# Designing a Two-Helix Binder for a Sigma-70 Factor

The target is an RNA polymerase sigma-70 factor from the bacterium Niastella, and the sequence shown may be only one of its domains. Sigma factors guide RNA polymerase to the promoters where transcription starts.

Target sequence: MLAGGEETVFSYIFERYRDPIYSTALHLSGSALLAEEIVQDVFLDLWLQRRNAPAITYLAAYLNRMAGNKIYDALKQRQRQRDLQQTIDPETEHHTPAILLENKDYDAILARAIARLPEKQRLTYQLIKQQGLSRKAAALELGVSPETVKYNLEQSLRSIRAYCLTQVNVSLTILIVLKVL

The binder is a minibinder of 70 residues, built around two helices.

Starting binder sequence: DLTGLIEAIEEAIEKLKKLKKVVEKKLAKSSSKKERKKLKAAIALLNAIIAFQTGNVESYKIEQAEMAAN

The site on the target is almost entirely helical. One stretch, from A162 to L181, offers a largely nonpolar strip that includes V170, I174, V177 and V180, with the polar N169 and T173 among them. Beside it lie T24, H27, Y58, A61 and N64, and three positive residues, R65, R116 and R158. In the starting model, binder helix 1 lays L5, I9, L16, L19 and V23 along the strip, while K26 reaches L181. Helix 2 adds A42, L45, L46, I49 and F52, then polar and charged residues toward its end, where E63 pairs with R65 and R158.

None of this has been measured: the structures and the effects on binding alike are reasonable guesses from a structure prediction model. Each mutant below is compared with the current lead, which at first is the starting binder.

## 1. E to R at position 35

The mutation replaces E35, at the start of helix 2, with arginine. The mutant's affinity probably stays about level with the current lead, which is kept. E35 has no steady contact with the target, and R35 only grazes V180 and L181. Nearby, V23 and K26 lose their contacts with L181. The charge reversal probably matters little because the side chain sits at the rim of the interface.

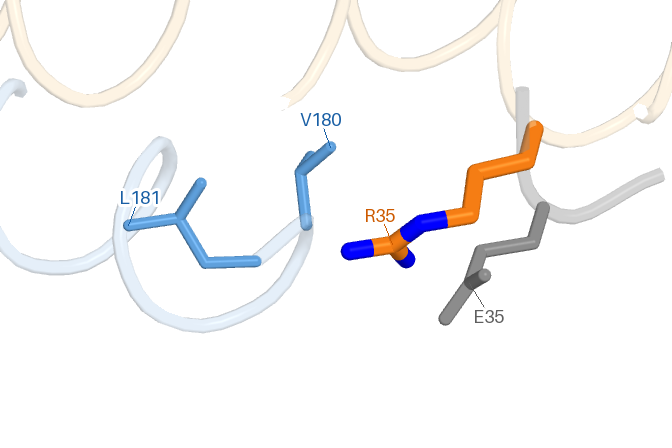
E to R at position 35, near target residues V180 and L181, with the old side chain in gray, the new one in orange and the target's residues in blue. Dashes in these pictures mark polar contacts in a single prediction; only those that persist from model to model count as bonds in the text.

## 2. L to K at position 46

The mutation puts lysine in place of L46, in the middle of helix 2. Note on L to K: predicted binding goes down, and by a large margin, so the lead stands. L46 packs against the target's V177. With K46, the model no longer settles on a trustworthy placement, so there are no new contacts to interpret. A likely reason is that a positive charge is poorly suited to a spot where leucine meets valine.

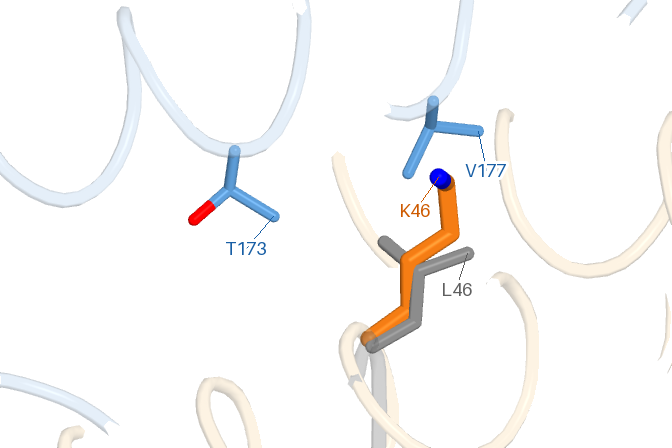
L to K at position 46, with the mutant laid onto the earlier pose beside target residues T173 and V177.

## 3. I to T at position 49

The mutation turns I49, about one helical turn beyond the binder's L45 in helix 2, into threonine. I to T at position 49, predicted call: better. The mutant becomes the current lead. I49 packs on N169 and T173 of the target; T49 keeps T173 and adds a hydrogen bond to it. Elsewhere F52 trades T24 for Y17, and Y60 loses A162. The gain plausibly comes from matching a polar side chain to a polar neighbor.

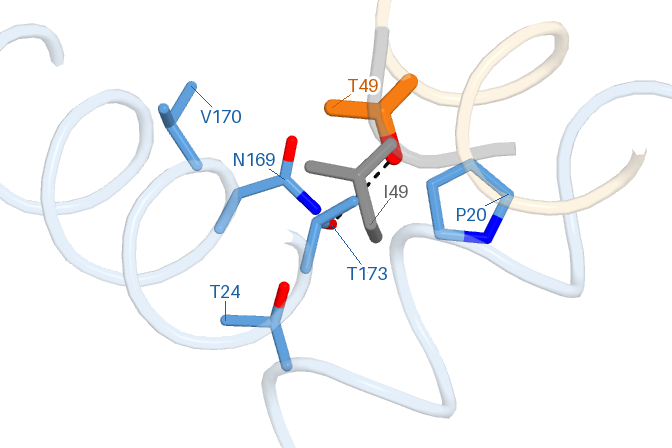
I to T at position 49, with target residues P20, T24, N169, V170 and T173.

## 4. L to K at position 19

The mutation places lysine at position 19, in the middle of helix 1. Here L to K is expected to lower binding severely, and the lead is unchanged. L19 packs on I174 and V177 of the target, both nonpolar. K19 leaves the model without a reliable pose. As an inference, a charged side chain gives up the nonpolar contact that leucine supplies here.

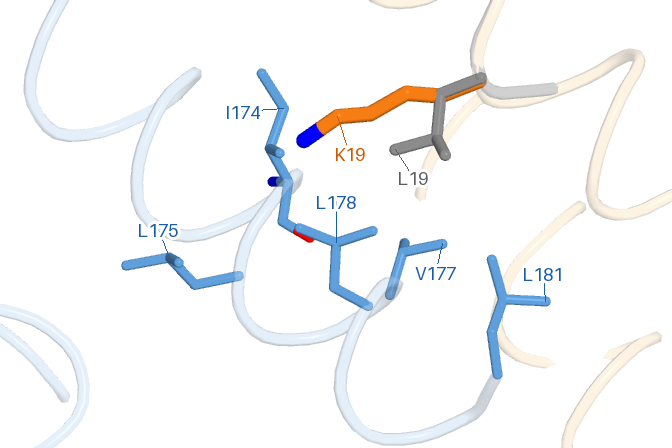
L to K at position 19, with the mutant laid onto the earlier pose beside target residues I174, L175, V177, L178 and L181.

## 5. K to E at position 38 and N to Q at position 56

Two mutations arrive together in helix 2: K38 near its start becomes glutamate, and N56 in its later half becomes glutamine. The double mutant's affinity probably rises above that of the current lead, and it takes over as lead. K38 merely brushes the target's V180, while E38 packs on it. N56 hydrogen-bonds to N64 and packs on it, whereas Q56 has no steady contact. F52 also loses Y17 and P20. One site gains contact and the other loses it, so the contacts do not show which mutation deserves the credit.

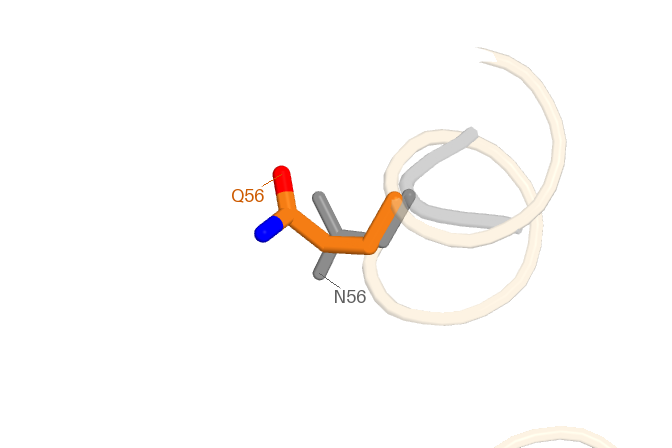
N to Q at position 56, with the old binder laid onto the new pose and no target residue close enough to be drawn.

## 6. F to I at position 52

The mutation exchanges F52, in helix 2, for isoleucine. Note on F to I: binding is predicted to go down, and the lead keeps its phenylalanine. F52 packs on R65 of the target, while I52 packs on T24 instead. Q53 next door picks up V170, which evidently does not compensate. Isoleucine is smaller and lacks the aromatic ring, so it probably fills this part of the site less well.

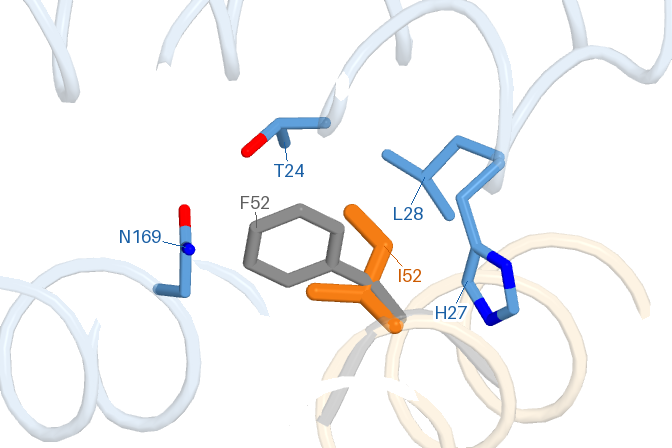
F to I at position 52, with the old binder laid onto the new pose beside target residues T24, H27, L28 and N169.

## 7. E to R at position 38 and E to K at position 63

Both mutations swap a negative side chain for a positive one, at opposite ends of helix 2. E to R with E to K, predicted call: worse. The lead remains as it was. E38 packs on the target's V180, and R38 instead hydrogen-bonds to the backbone of V180. E63 forms a salt bridge with R158, and K63 has no steady contact. The whole pose shifts as well. Losing the salt bridge is a plausible cause, since lysine and arginine repel, but the pair cannot be separated here.

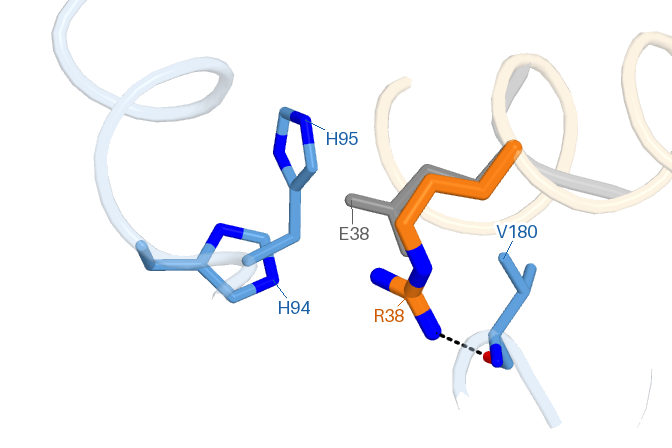
E to R at position 38, with the old binder laid onto the new pose beside target residues H94, H95 and V180.

## 8. L to Y at position 16

The mutation substitutes tyrosine for L16, in helix 1. Here L to Y is predicted to lower binding drastically, so the lead is retained. L16 packs on V170, T173 and I174 of the target. With Y16 the model finds no placement it can trust. Tyrosine is larger than leucine and carries a polar hydroxyl, and either feature could disturb this contact.

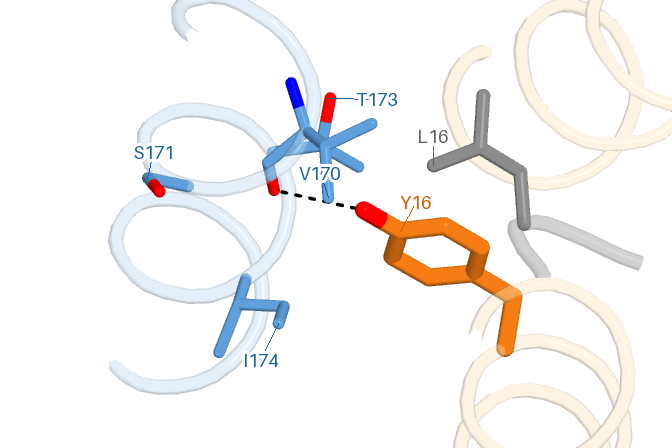
L to Y at position 16, with target residues V170, S171, T173 and I174.

## 9. V to Y at position 22

The mutation again introduces tyrosine, this time for V22, farther along helix 1. The mutant's affinity probably stays about level with the current lead, which is not replaced. V22 just grazes L181 of the target, and Y22 packs on it. The extra contact brings no clear benefit. Presumably a larger side chain is tolerated because this position lies at the margin of the interface.

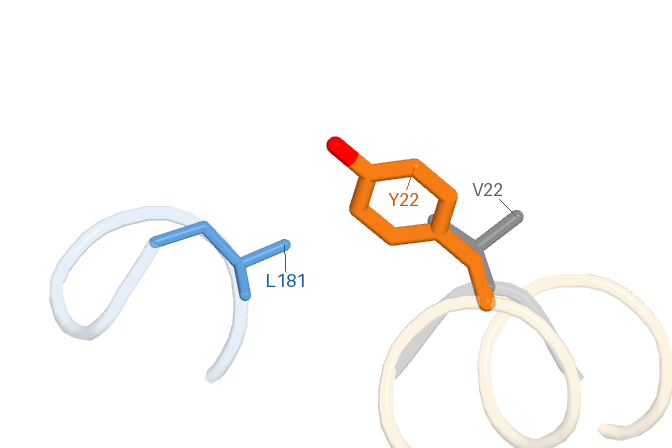
V to Y at position 22, with target residue L181.

## 10. A to L at position 42

The mutation enlarges A42, in the first half of helix 2, to leucine. Note on A to L: predicted binding goes down by a wide margin, and the lead holds. A42 packs on V177 of the target. L42 packs on V177 and V180, so it touches more, yet the pose shifts. Leucine is nonpolar like alanine, which makes its size the likelier problem.

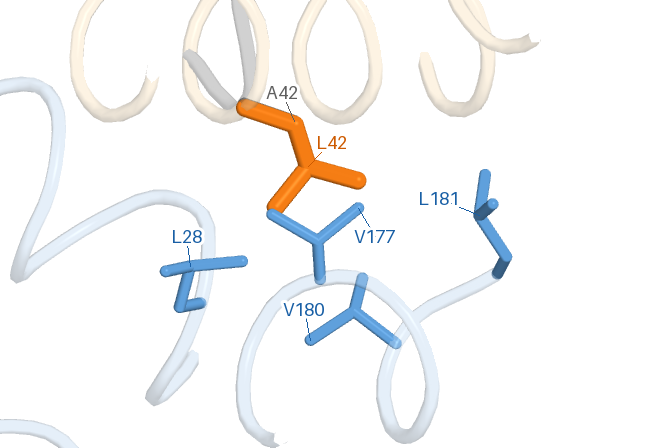
A to L at position 42, with the old binder laid onto the new pose beside target residues L28, V177, V180 and L181.

## 11. L to M at position 2 and E to L at position 38

One mutation changes L2, in the loop before helix 1, to methionine; the other changes E38 to leucine. L to M with E to L, predicted call: worse. Neither is carried forward. L2 grazes S159 of the target, and M2 grazes R158 instead. E38 packs on V180, while L38 scarcely meets it, and the pose shifts. The weaker contact at position 38 may contribute, but this pair alone cannot assign the loss.

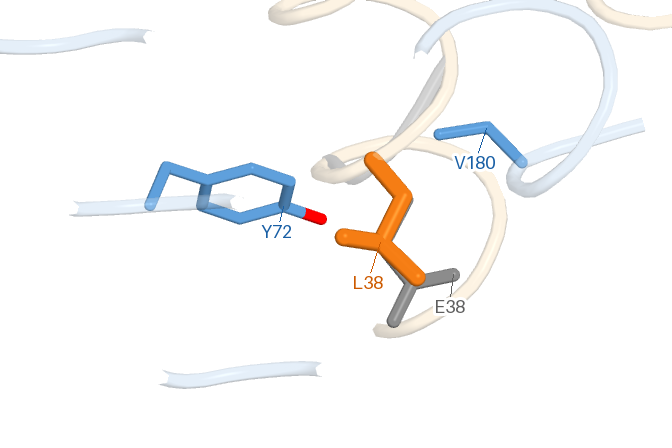
E to L at position 38, with the old binder laid onto the new pose beside target residues Y72 and V180.

## 12. A to F at position 42

The mutation returns to A42 and inserts phenylalanine, larger still than leucine. Here A to F is expected to lower binding greatly, and the lead keeps its alanine. A42 packs on the target's V177. F42 lies against F10, F43, L44 and W47 of the target, in a different pose altogether. As with leucine, the simplest inference is that the original arrangement has no space for a bulky side chain here.

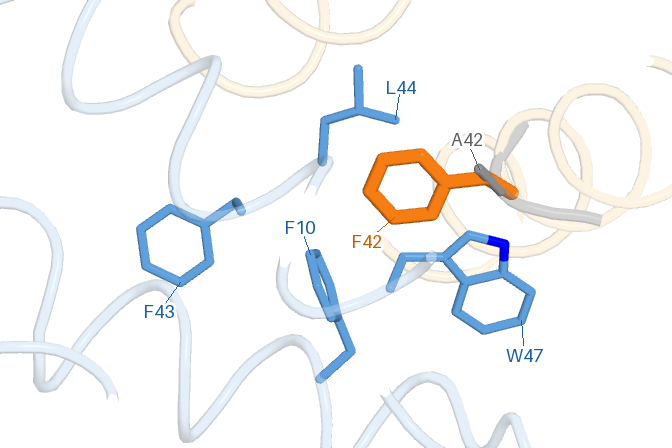
A to F at position 42, with the old binder laid onto the new pose beside target residues F10, F43, L44 and W47.

## 13. L to Y at position 46

The mutation tests tyrosine at position 46, where lysine has already been tried. The mutant's affinity probably sinks far below that of the current lead, which stays in place. L46 packs on the target's V177, and Y46 yields no dependable pose. Lysine and tyrosine differ in charge and shape, but both bring a polar group to a position where leucine makes a nonpolar contact, which may be what they share as a fault.

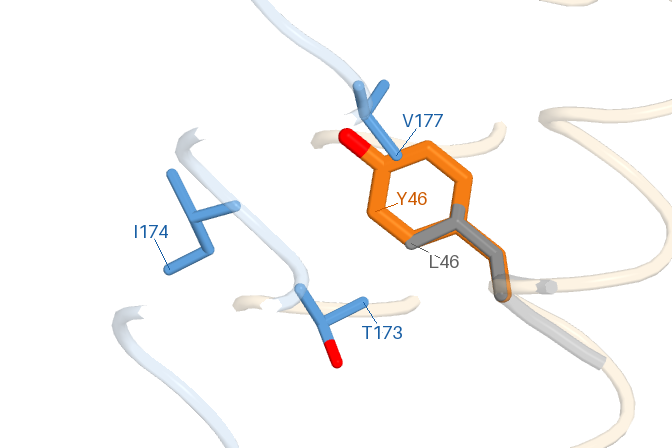
L to Y at position 46, with the mutant laid onto the earlier pose beside target residues T173, I174 and V177.

## 14. E to K at position 38 and T to I at position 49

These two mutations restore the starting residues at positions 38 and 49, leaving Q56 in place. Note on E to K with T to I: predicted binding goes down, and the lead is kept. E38 packs on V180 of the target, and K38 hardly reaches it. T49 packs on T173 and hydrogen-bonds to it; I49 packs on T24, H27 and N169 instead. Q56 gains N64. Losing the hydrogen bond to T173 plausibly hurts, though the share of each mutation is unknown.

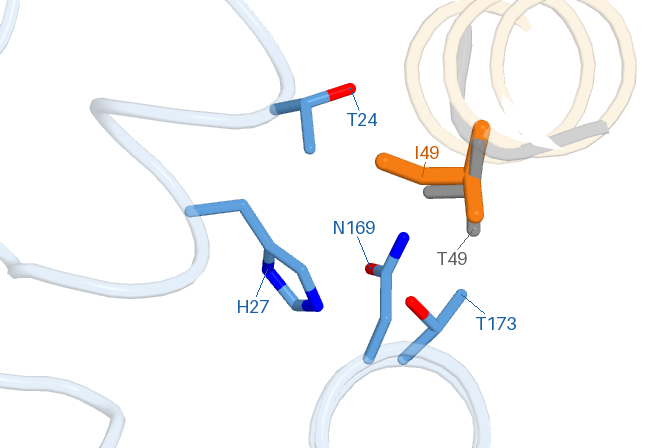
T to I at position 49, with the old binder laid onto the new pose beside target residues T24, H27, N169 and T173.

## 15. E to L at position 38

The mutation tries leucine at position 38 again, now without a partner. E to L at position 38, predicted call: worse. The lead keeps E38. Glutamate packs on V180 of the target, whereas leucine makes only slight contact, even though nearby A42 gains V180. So this mutation is enough by itself to cost predicted affinity. The looser contact fits that result, but does not explain why a charged residue should do better beside valine.

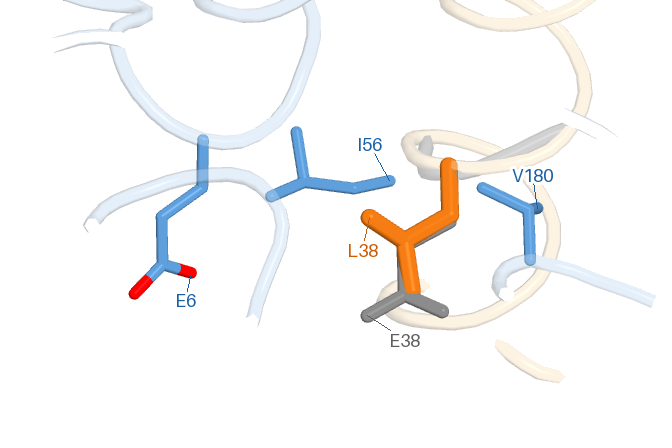
E to L at position 38, with the old binder laid onto the new pose beside target residues E6, I56 and V180.

## 16. L to Y at position 39 and Y to L at position 60

The two mutations in effect move a tyrosine from one end of helix 2 to the other: L39 becomes tyrosine and Y60 becomes leucine. Here L to Y with Y to L is predicted to lower binding, so both are dropped. L39 lightly touches V180 and L181 of the target, and Y39 packs on V180. Y60 lightly touches R158 and A162, and L60 has no steady contact. K26 also loses its hydrogen bond to the backbone of L181, a plausible part of the cost. The two mutations cannot be judged separately.

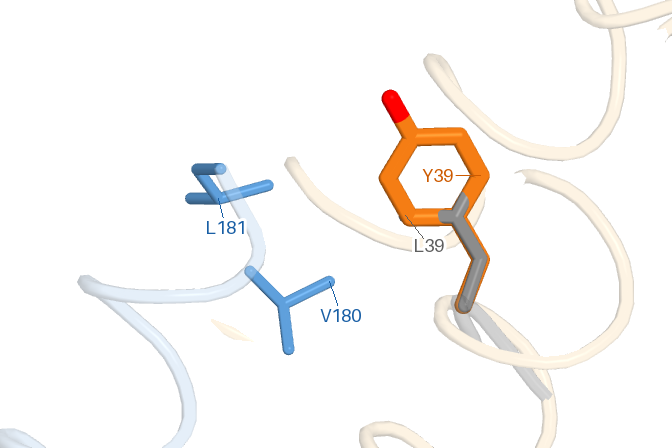
L to Y at position 39, with the old binder laid onto the new pose beside target residues V180 and L181.

## 17. A to F at position 8

The mutation replaces A8, near the start of helix 1, with phenylalanine. The mutant's affinity probably rises above that of the current lead, and it becomes the new one. A8 packs on R116 and Y163 of the target; F8 keeps both and adds T166 and Q167. In helix 2, T49 gains N169, F52 gains N64 and S59 gains R65. The likely reason is size: the larger aromatic side chain covers more of the target.

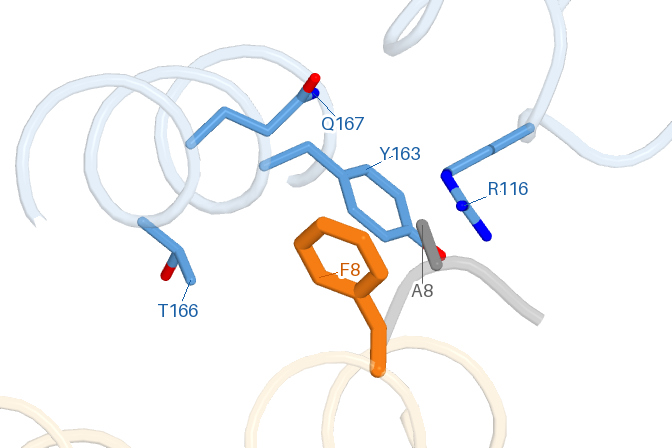
A to F at position 8, with target residues R116, Y163, T166 and Q167.

## 18. K to S at position 26

The mutation shortens K26, near the end of helix 1, to serine. Note on K to S: binding is predicted to go down, and steeply, so the lead survives. K26 packs on L181 of the target, and its side chain hydrogen-bonds to the backbone there. S26 scarcely touches L181. The backbone of L5 gains a hydrogen bond to Y163, but L45 loses H27, T49 loses N169 and F52 loses N64. Serine is probably too short to replace lysine's contact.

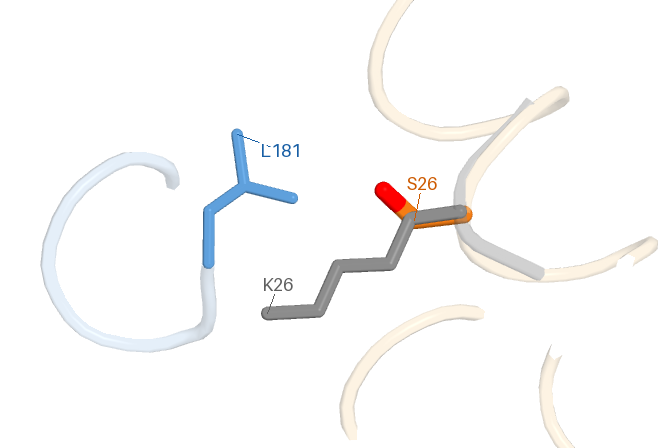
K to S at position 26, with the old binder laid onto the new pose beside target residue L181.

## The final design and what this target wants

The best design overall is the mutant with F8, E38, T49 and Q56. Its predicted binding is far better than that of the starting binder.

Final binder sequence: DLTGLIEFIEEAIEKLKKLKKVVEKKLAKSSSKKERKELKAAIALLNATIAFQTGQVESYKIEQAEMAAN

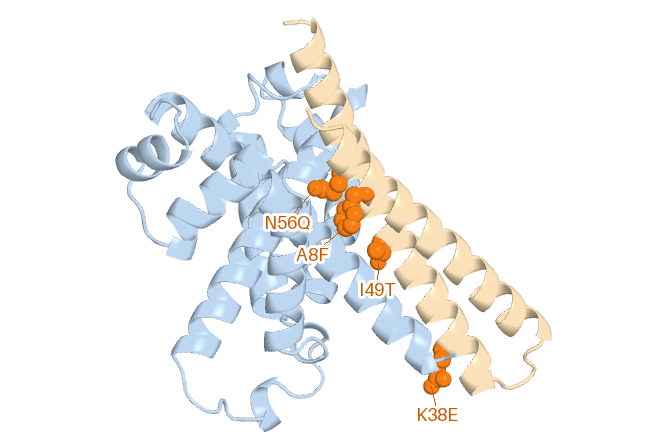
The whole final complex, with the target in pale blue, the binder in pale orange and the side chains that differ from the start as orange spheres.

The predictions favor a nonpolar core facing V170, I174 and V177. Leucine suits positions 16, 19 and 46: tyrosine fails at 16, lysine at 19, and both at 46. Position 42 calls for something small, since leucine and phenylalanine are both predicted to be far worse than alanine.

Size helps elsewhere. Phenylalanine is preferred to alanine at position 8, beside R116, Y163, T166 and Q167, and to isoleucine at position 52. Bulk is therefore to be judged position by position.

Polar partners matter too. Threonine at 49 suits T173, and lysine at 26 should be kept for its hold on L181. At 38, glutamate is favored over leucine, while lysine and arginine have been compared with it only alongside other mutations. The same caution covers glutamine at 56, which arrived with E38, and glutamate at 63, whose pairing with R65 and R158 looks worth keeping. Positions 22 and 35, at the margin, appear tolerant and offer little to gain from the mutations tried.